# Fitting a nanobody to a helix of a bacterial antitoxin

A positively charged lysine projected from a helix of this bacterial antitoxin, near small alanines and acidic glutamates. That surface was the target site for a nanobody of 123 residues. All structures and binding outcomes here were computed, and none was measured.

Target sequence: MLAVNYSTIRENLKTYCDKVTDESETVIVTRKGEKNVVLISLEEWNALQKAARNAEYLAMLDRSIEQLSSGNGQSHELIEVNDE

Starting nanobody: QVQLQESGGGLVQAGSSLRLACAATGSTSSIVAMGWYRQAPGKQRGMVAIITKGGLTLYADSVKGRFTISRDNAKNTVYLQMNSLKPEDTATYYCHAIVVTTRGGDTDYYDYWGQGTQVTVSS

Backbone model:
Amino acid sequence: MLAVNYSTIRENLKTYCDKVTDESETVIVTRKGEKNVVLISLEEWNALQKAARNAEYLAMLDRSIEQLSSGNGQSHELIEVNDE
Amino acid sequence: QVQLQESGGGLVQAGSSLRLACAATGSTSSIVAMGWYRQAPGKQRGMVAIITKGGLTLYADSVKGRFTISRDNAKNTVYLQMNSLKPEDTATYYCHAIVVTTRGGDTDYYDYWGQGTQVTVSS
Repeated sequence: MLAVNYSTIRENLKTYCDKVTDESETVIVTRKGEKNVVLISLEEWNALQKAARNAEYLAMLDRSIEQLSSGNGQSHELIEVNDE
Repeated sequence: QVQLQESGGGLVQAGSSLRLACAATGSTSSIVAMGWYRQAPGKQRGMVAIITKGGLTLYADSVKGRFTISRDNAKNTVYLQMNSLKPEDTATYYCHAIVVTTRGGDTDYYDYWGQGTQVTVSS
């Protein structure tokens, strides 16, 4: 993970984009007032979203099972399908 | 193809620490993220931590501040440092990898899993 000021990024944008996509680098773009941004590859962003979506789904599933077990609802075993 | 080999599980007392390791072999250049999931009896398999190839991390709320994921890119190995262990952390811990492929302009994401390692925390 690299921290690089905005001016250096502006003057060398292609170089840092190539580091991010080709060298699997994460770049923190530092700006005045701590208005920082992160450069990451689209592939890494999508992997994080996949993981976050799966974690949210599993948390929702556990809450639903807890409600059914404590109430008068019908319980139904759900099959996890996140394997290959 | 990717193969994942976990190590470092065991039986410990509450308040103790453990470090899990997962070594990836095979077509490892396509791995975009690695991490850990766990499954306790009667629960669904849940995400614990994930780290991307670039070093971005995501943690489950229940482990934030106690667990640290790290990676060694040269060894294609991910580690989970587990501190201040609680009985609630008792589970089978599975190594996880996300692989990206591109065929004919399409990009697909695949999950690979290890066999799991048991962590048991006694009170």

Numbering runs sequentially along each chain and follows no antibody scheme. Target residues are marked as such, and all others are the nanobody's. Initially, CDR3 reached that lysine, target K50, while CDR2 lay against target S24, T26 and E44. Each variant was built on and compared with the baseline, the best design so far.

## 1. I50R, L56Q and V100E

The predicted change with I50R, L56Q and V100E was a large loss of binding. No reliable complex emerged. In CDR2, I50 had grazed target L48 and A51, and L56 had rested on target T26 and I40. In CDR3, V100 had touched target E43. Polar groups on nonpolar surfaces, or an acid beside an acid, could each have hurt.

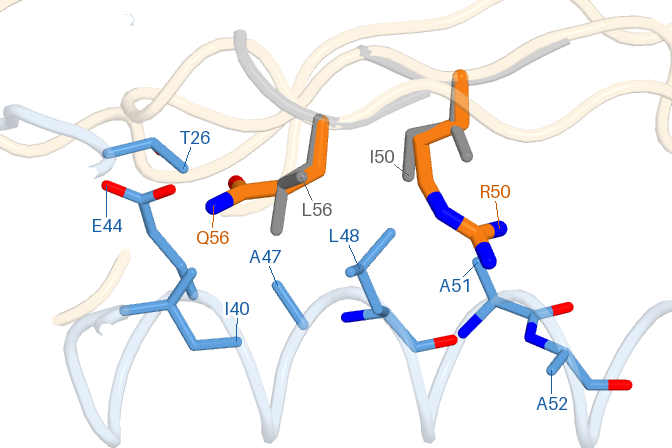
I50R and L56Q overlaid on the baseline pose near target T26, I40 and L48, with old side chains gray, new ones orange and target residues blue. Here and below, any dashes link polar atoms that lie close in one sampled model; only those that persist from model to model count as bonds in the text.

## 2. T107A

For T107A, the short version was no expected change in binding. Neither threonine nor alanine at this CDR3 position touched the target consistently, so the baseline stayed.

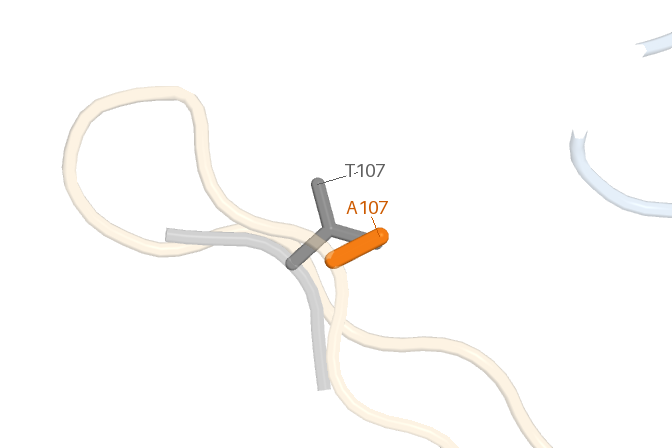
T107A, with no target residue close enough to draw.

## 3. G54A, G55A and D111K

Checked in silico, G54A, G55A and D111K looked like a severe downgrade. The variant could not be placed with confidence. The G54 backbone had hydrogen-bonded to target T26 and E44, and G55 had brushed target M1 and T26. Alanines may have strained this turn, while D111K replaced a salt bridge to target K50 with potential repulsion.

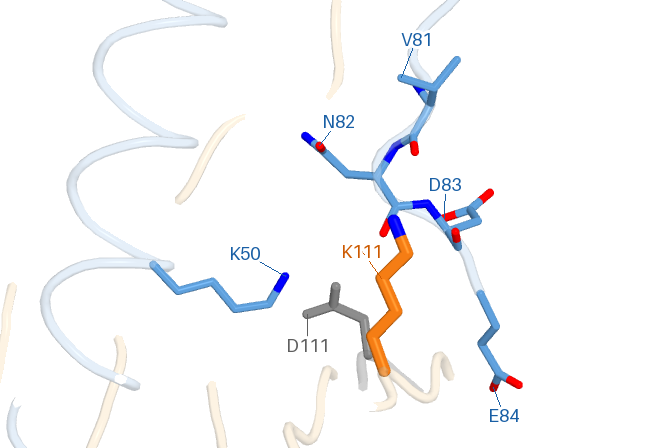
D111K overlaid on the baseline pose near target K50.

## 4. Y109K, D111P and Y112R

Predicted binding with Y109K, D111P and Y112R worsened sharply, and no dependable pose was found. These CDR3 mutations removed the tyrosine bonded to target N46 and the acid paired with target K50. Y112 had made no steady contact. The added positive charge probably suited the lysine's surroundings poorly.

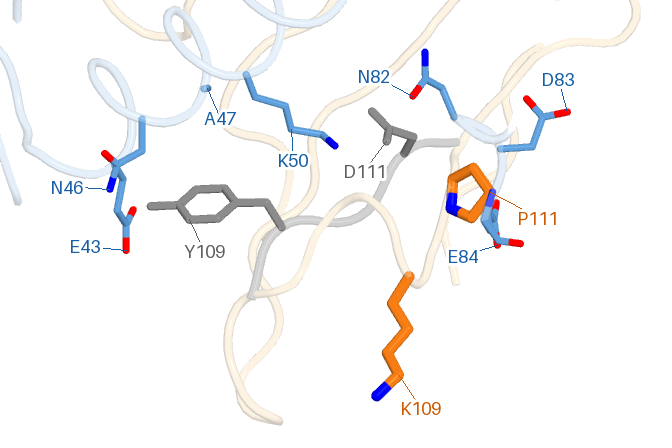
Y109K and D111P overlaid on the baseline pose near target N46 and K50.

## 5. I50V

Following I50V, the modelled complex showed essentially unchanged binding. The smaller valine settled against target A51, which isoleucine had only grazed, and V32 in CDR1 gained contact with target A47. The trim was tolerated but not kept.

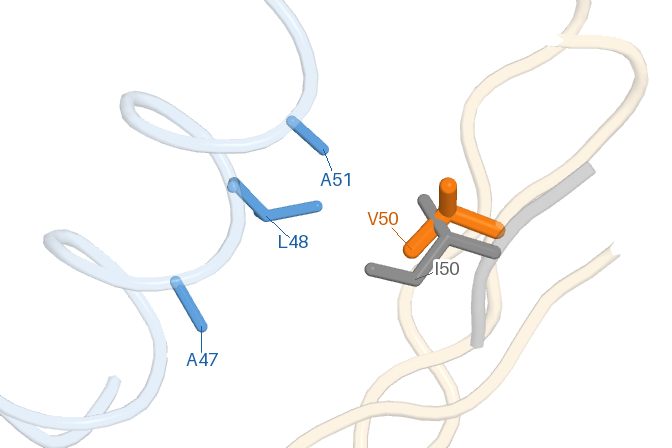
I50V beside target A47, L48 and A51.

## 6. K53Y and Y109K

With K53Y and Y109K, predicted affinity was far below the baseline's. The binding mode became uncertain. K53 in CDR2 had leaned on target S24, and Y109 on target N46. The new lysine may have been repelled by target K50, though the two mutations could not be separated here.

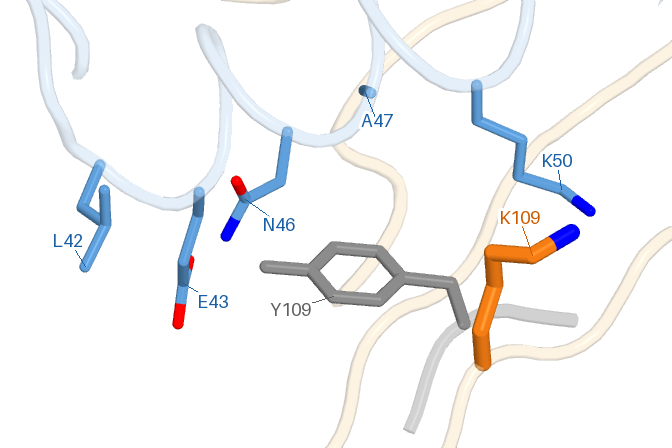
Y109K overlaid on the baseline pose near target N46, A47 and K50.

## 7. G54E and D111S

For G54E and D111S, the computed change was a steep drop in binding, with no trustworthy pose. Glutamate added bulk and negative charge where the glycine backbone had met target E44. Serine could not preserve the salt bridge to target K50. Either might explain the loss.

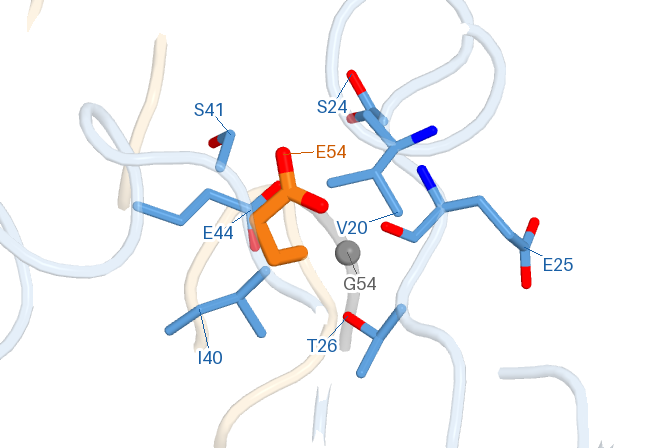
G54E overlaid on the baseline pose near target T26 and E44.

## 8. K53Y and L56M

In short, K53Y and L56M were expected to bind much worse. The nanobody found no convincing position. K53Y removed a positive charge beside target S24, in an acidic neighbourhood, and L56M put a more flexible chain where leucine had fitted target T26 and I40.

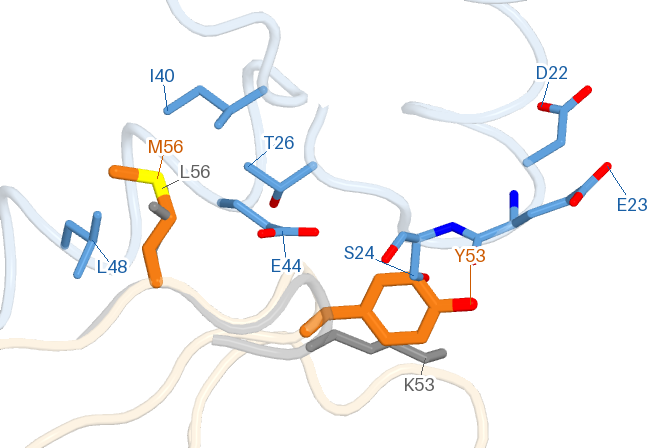
K53Y and L56M overlaid on the baseline pose near target S24, T26 and I40.

## 9. Y109F

In silico, Y109F looked like a downgrade. The pose shifted and the ring lay against target E43, N46, A47 and K50, but the hydrogen bond to target N46 was gone. In this design, broader contact apparently did not repay the missing hydroxyl.

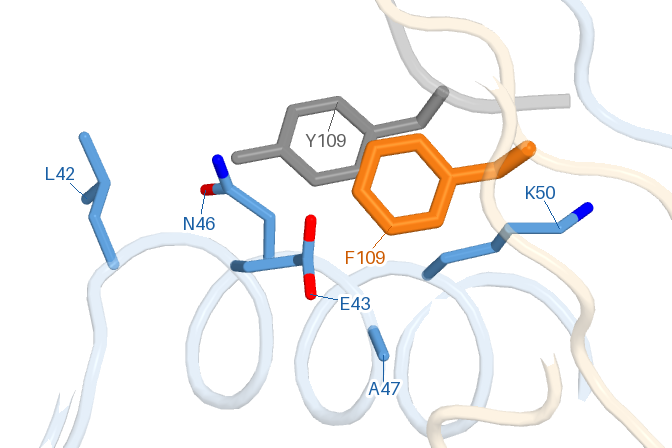
Y109F beside target E43, N46, A47 and K50.

## 10. I50N and Y112K

Predicted binding with I50N and Y112K held about level. N50 rested on target A51, and position 112 still had no steady partner. Framework residues Y37 and Q44 reached target L58 and I65, while V32 and T52 lost packing against target E44. Gains and losses may have cancelled, and the starting design remained the baseline.

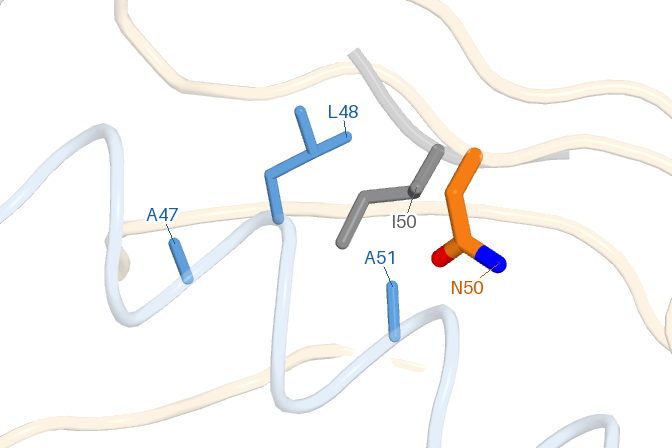
I50N beside target A47, L48 and A51.

## 11. K53Y

Following K53Y alone, the modelled complex showed impaired binding. It lacked a reliable pose, so no new contacts could be read. A rigid, neutral ring perhaps suited the acidic surroundings of target S24 less well than a flexible, positive chain.

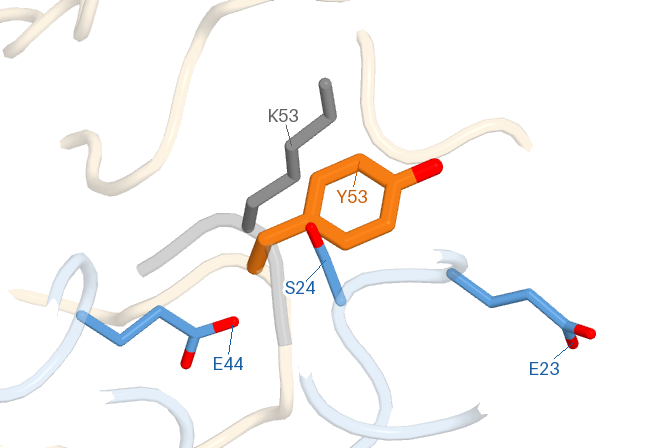
K53Y near target E23, S24 and E44.

## 12. G55M and I98D

With G55M and I98D, predicted affinity was higher, and this variant became the baseline. I98 in CDR3 had offered target A47 and K50 only nonpolar contact. D98 still touched the alanine and joined D111 in salt-bridging the lysine, while M55 had no steady partner.

The pose shifted, giving framework M47 a backbone hydrogen bond to target N54 and costing Y109 its bond to target N46. Charge pairing was the likeliest benefit, though neither mutation was tested alone.

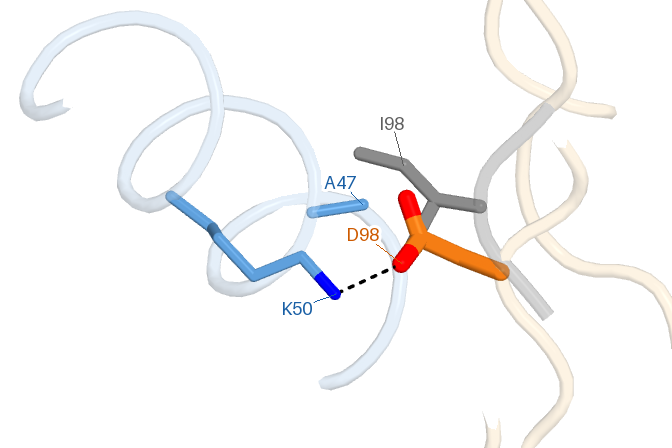
I98D beside target A47 and K50.

## 13. I50L, L56W and D111N

The predicted change with I50L, L56W and D111N was weaker binding. L50 added contact with target L48, and W56 extended to target T26 and V38. However, N111 made only a hydrogen bond to target K50 in place of a salt bridge. Extra packing may not have compensated for the lost charge.

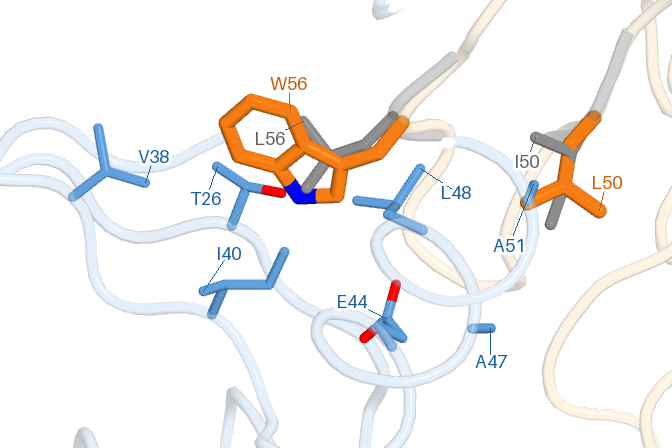
I50L and L56W near target T26, V38, I40 and L48.

## 14. I50V, D98G and Y109N

For I50V, D98G and Y109N, the upshot was poorer expected binding. V50 kept target A51 but let go of target A47, and neither G98 nor N109 held a contact. Since I50V had earlier been neutral and Y109 now only skimmed target N46, losing the D98 salt bridge was the chief suspect.

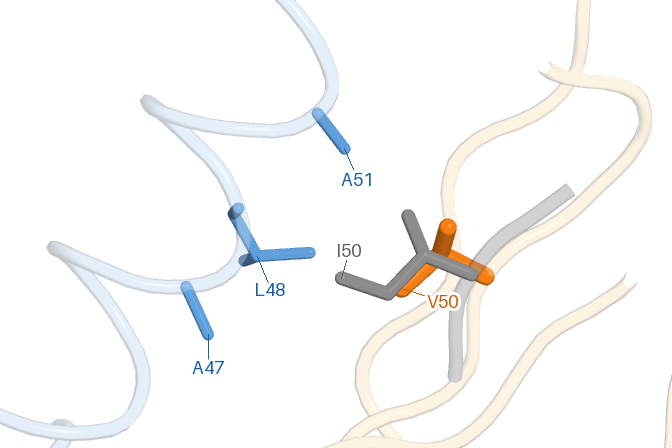
I50V near target A47, L48 and A51.

## 15. V32N, I50W and V100R

Modelled together, V32N, I50W and V100R looked like a major downgrade. R100 formed a salt bridge with target E43, and W50 hydrogen-bonded to the backbone of target A47. Yet N32 loosened its hold on target E43, the pose moved, and M47 lost target A51 and N54. The bulky tryptophan may have displaced the helix.

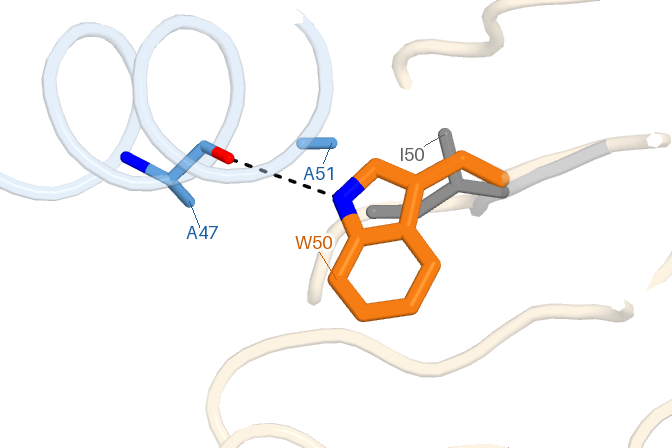
I50W beside target A47 and A51, with the baseline nanobody overlaid on the new pose.

## 16. I50T

Predicted binding with I50T improved, and it joined G55M and I98D in the baseline. Threonine kept target A51 and released target A47. As the pose shifted, M47 lost its bond to target N54, but framework Y37 hydrogen-bonded to that residue and R38 formed a salt bridge with target E56.

The benefit seemed to come from this reseating. Size alone could not explain it, since valine had been neutral in the starting design.

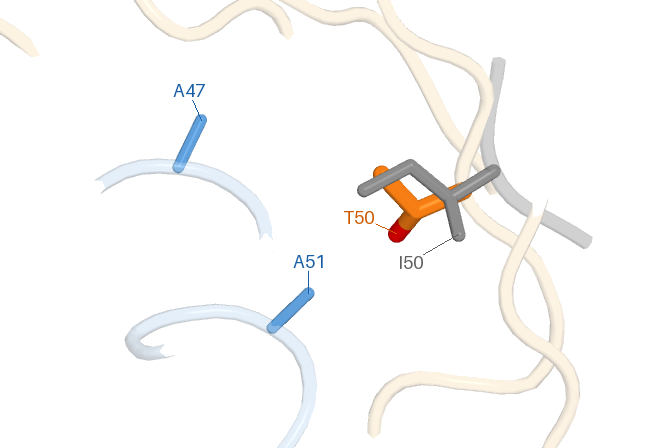
I50T beside target A47 and A51.

## 17. T52V and K53R

Following T52V and K53R in CDR2, the modelled complex showed weaker binding. R53 kept target S24 and gained a salt bridge to target E43 in a shifted pose. V52 still touched target E44 and L48 but lacked threonine's hydrogen bond to the glutamate. That missing hydroxyl plausibly outweighed the new charge pair.

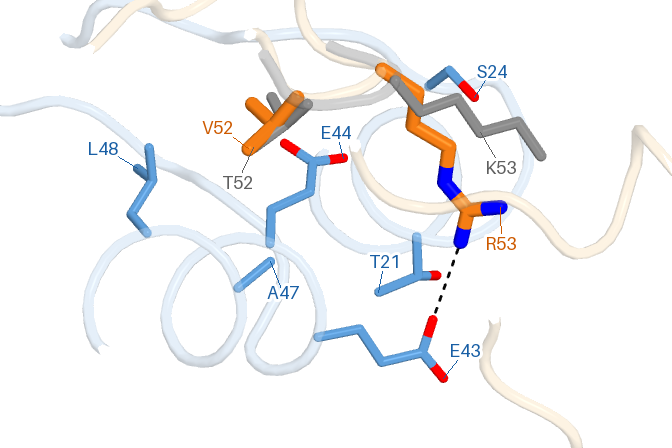
T52V and K53R near target S24, E43, E44 and L48.

## 18. K53R, V100P and Y109F

With K53R, V100P and Y109F, predicted affinity exceeded the baseline's, and all three were kept. R53 added a hydrogen bond to target S24, P100 retained target E43, and F109 lay against target N46, A47 and K50. The backbones of G104 and G105 newly bonded to target E43 and N46, respectively, perhaps because proline shaped CDR3.

Y109F had hurt earlier, but here tyrosine had no hydrogen bond left to lose. No single mutation could be credited.

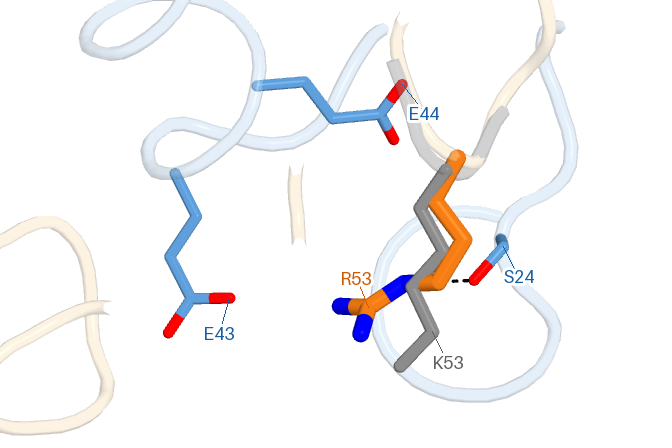
K53R beside target S24, E43 and E44.

## The resulting design

The best design overall carried I50T, K53R, G55M, I98D, V100P and Y109F. It was predicted to bind far better than the start, with moderate confidence in the interface.

Final nanobody: QVQLQESGGGLVQAGSSLRLACAATGSTSSIVAMGWYRQAPGKQRGMVATITRGMLTLYADSVKGRFTISRDNAKNTVYLQMNSLKPEDTATYYCHADVPTTRGGDTDFYDYWGQGTQVTVSS

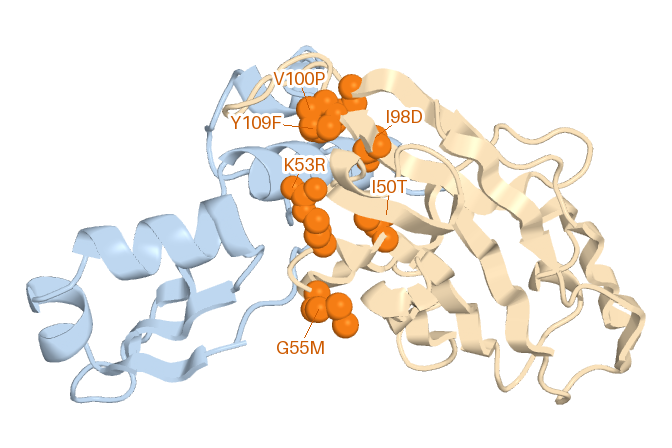
The final complex, with the target pale blue, the nanobody pale orange and mutated side chains as orange spheres.

## What this target wants

The predictions favored acids at nanobody positions 98 and 111, both paired with target K50. In CDR2, they favored a hydroxyl at 52 for target E44, a flexible positive residue at 53 near target S24, and glycine at 54 bonding through its backbone to target T26 and E44. Leucine at 56 covered target I40 and L48.

A small threonine at 50 suited target A51, in a pose where framework Y37, R38 and M47 engaged target N54 and E56. In CDR3, proline at 100 and an aromatic ring at 109 fitted along the helix, with the value of the ring's hydroxyl apparently depending on the pose.

The predictions argued against tyrosine at 53. Less directly, because these came with other mutations, they disfavored bulk at 50 or 54, positive charge at 109 or 111, and trading established salt bridges or hydrogen bonds for more contact area.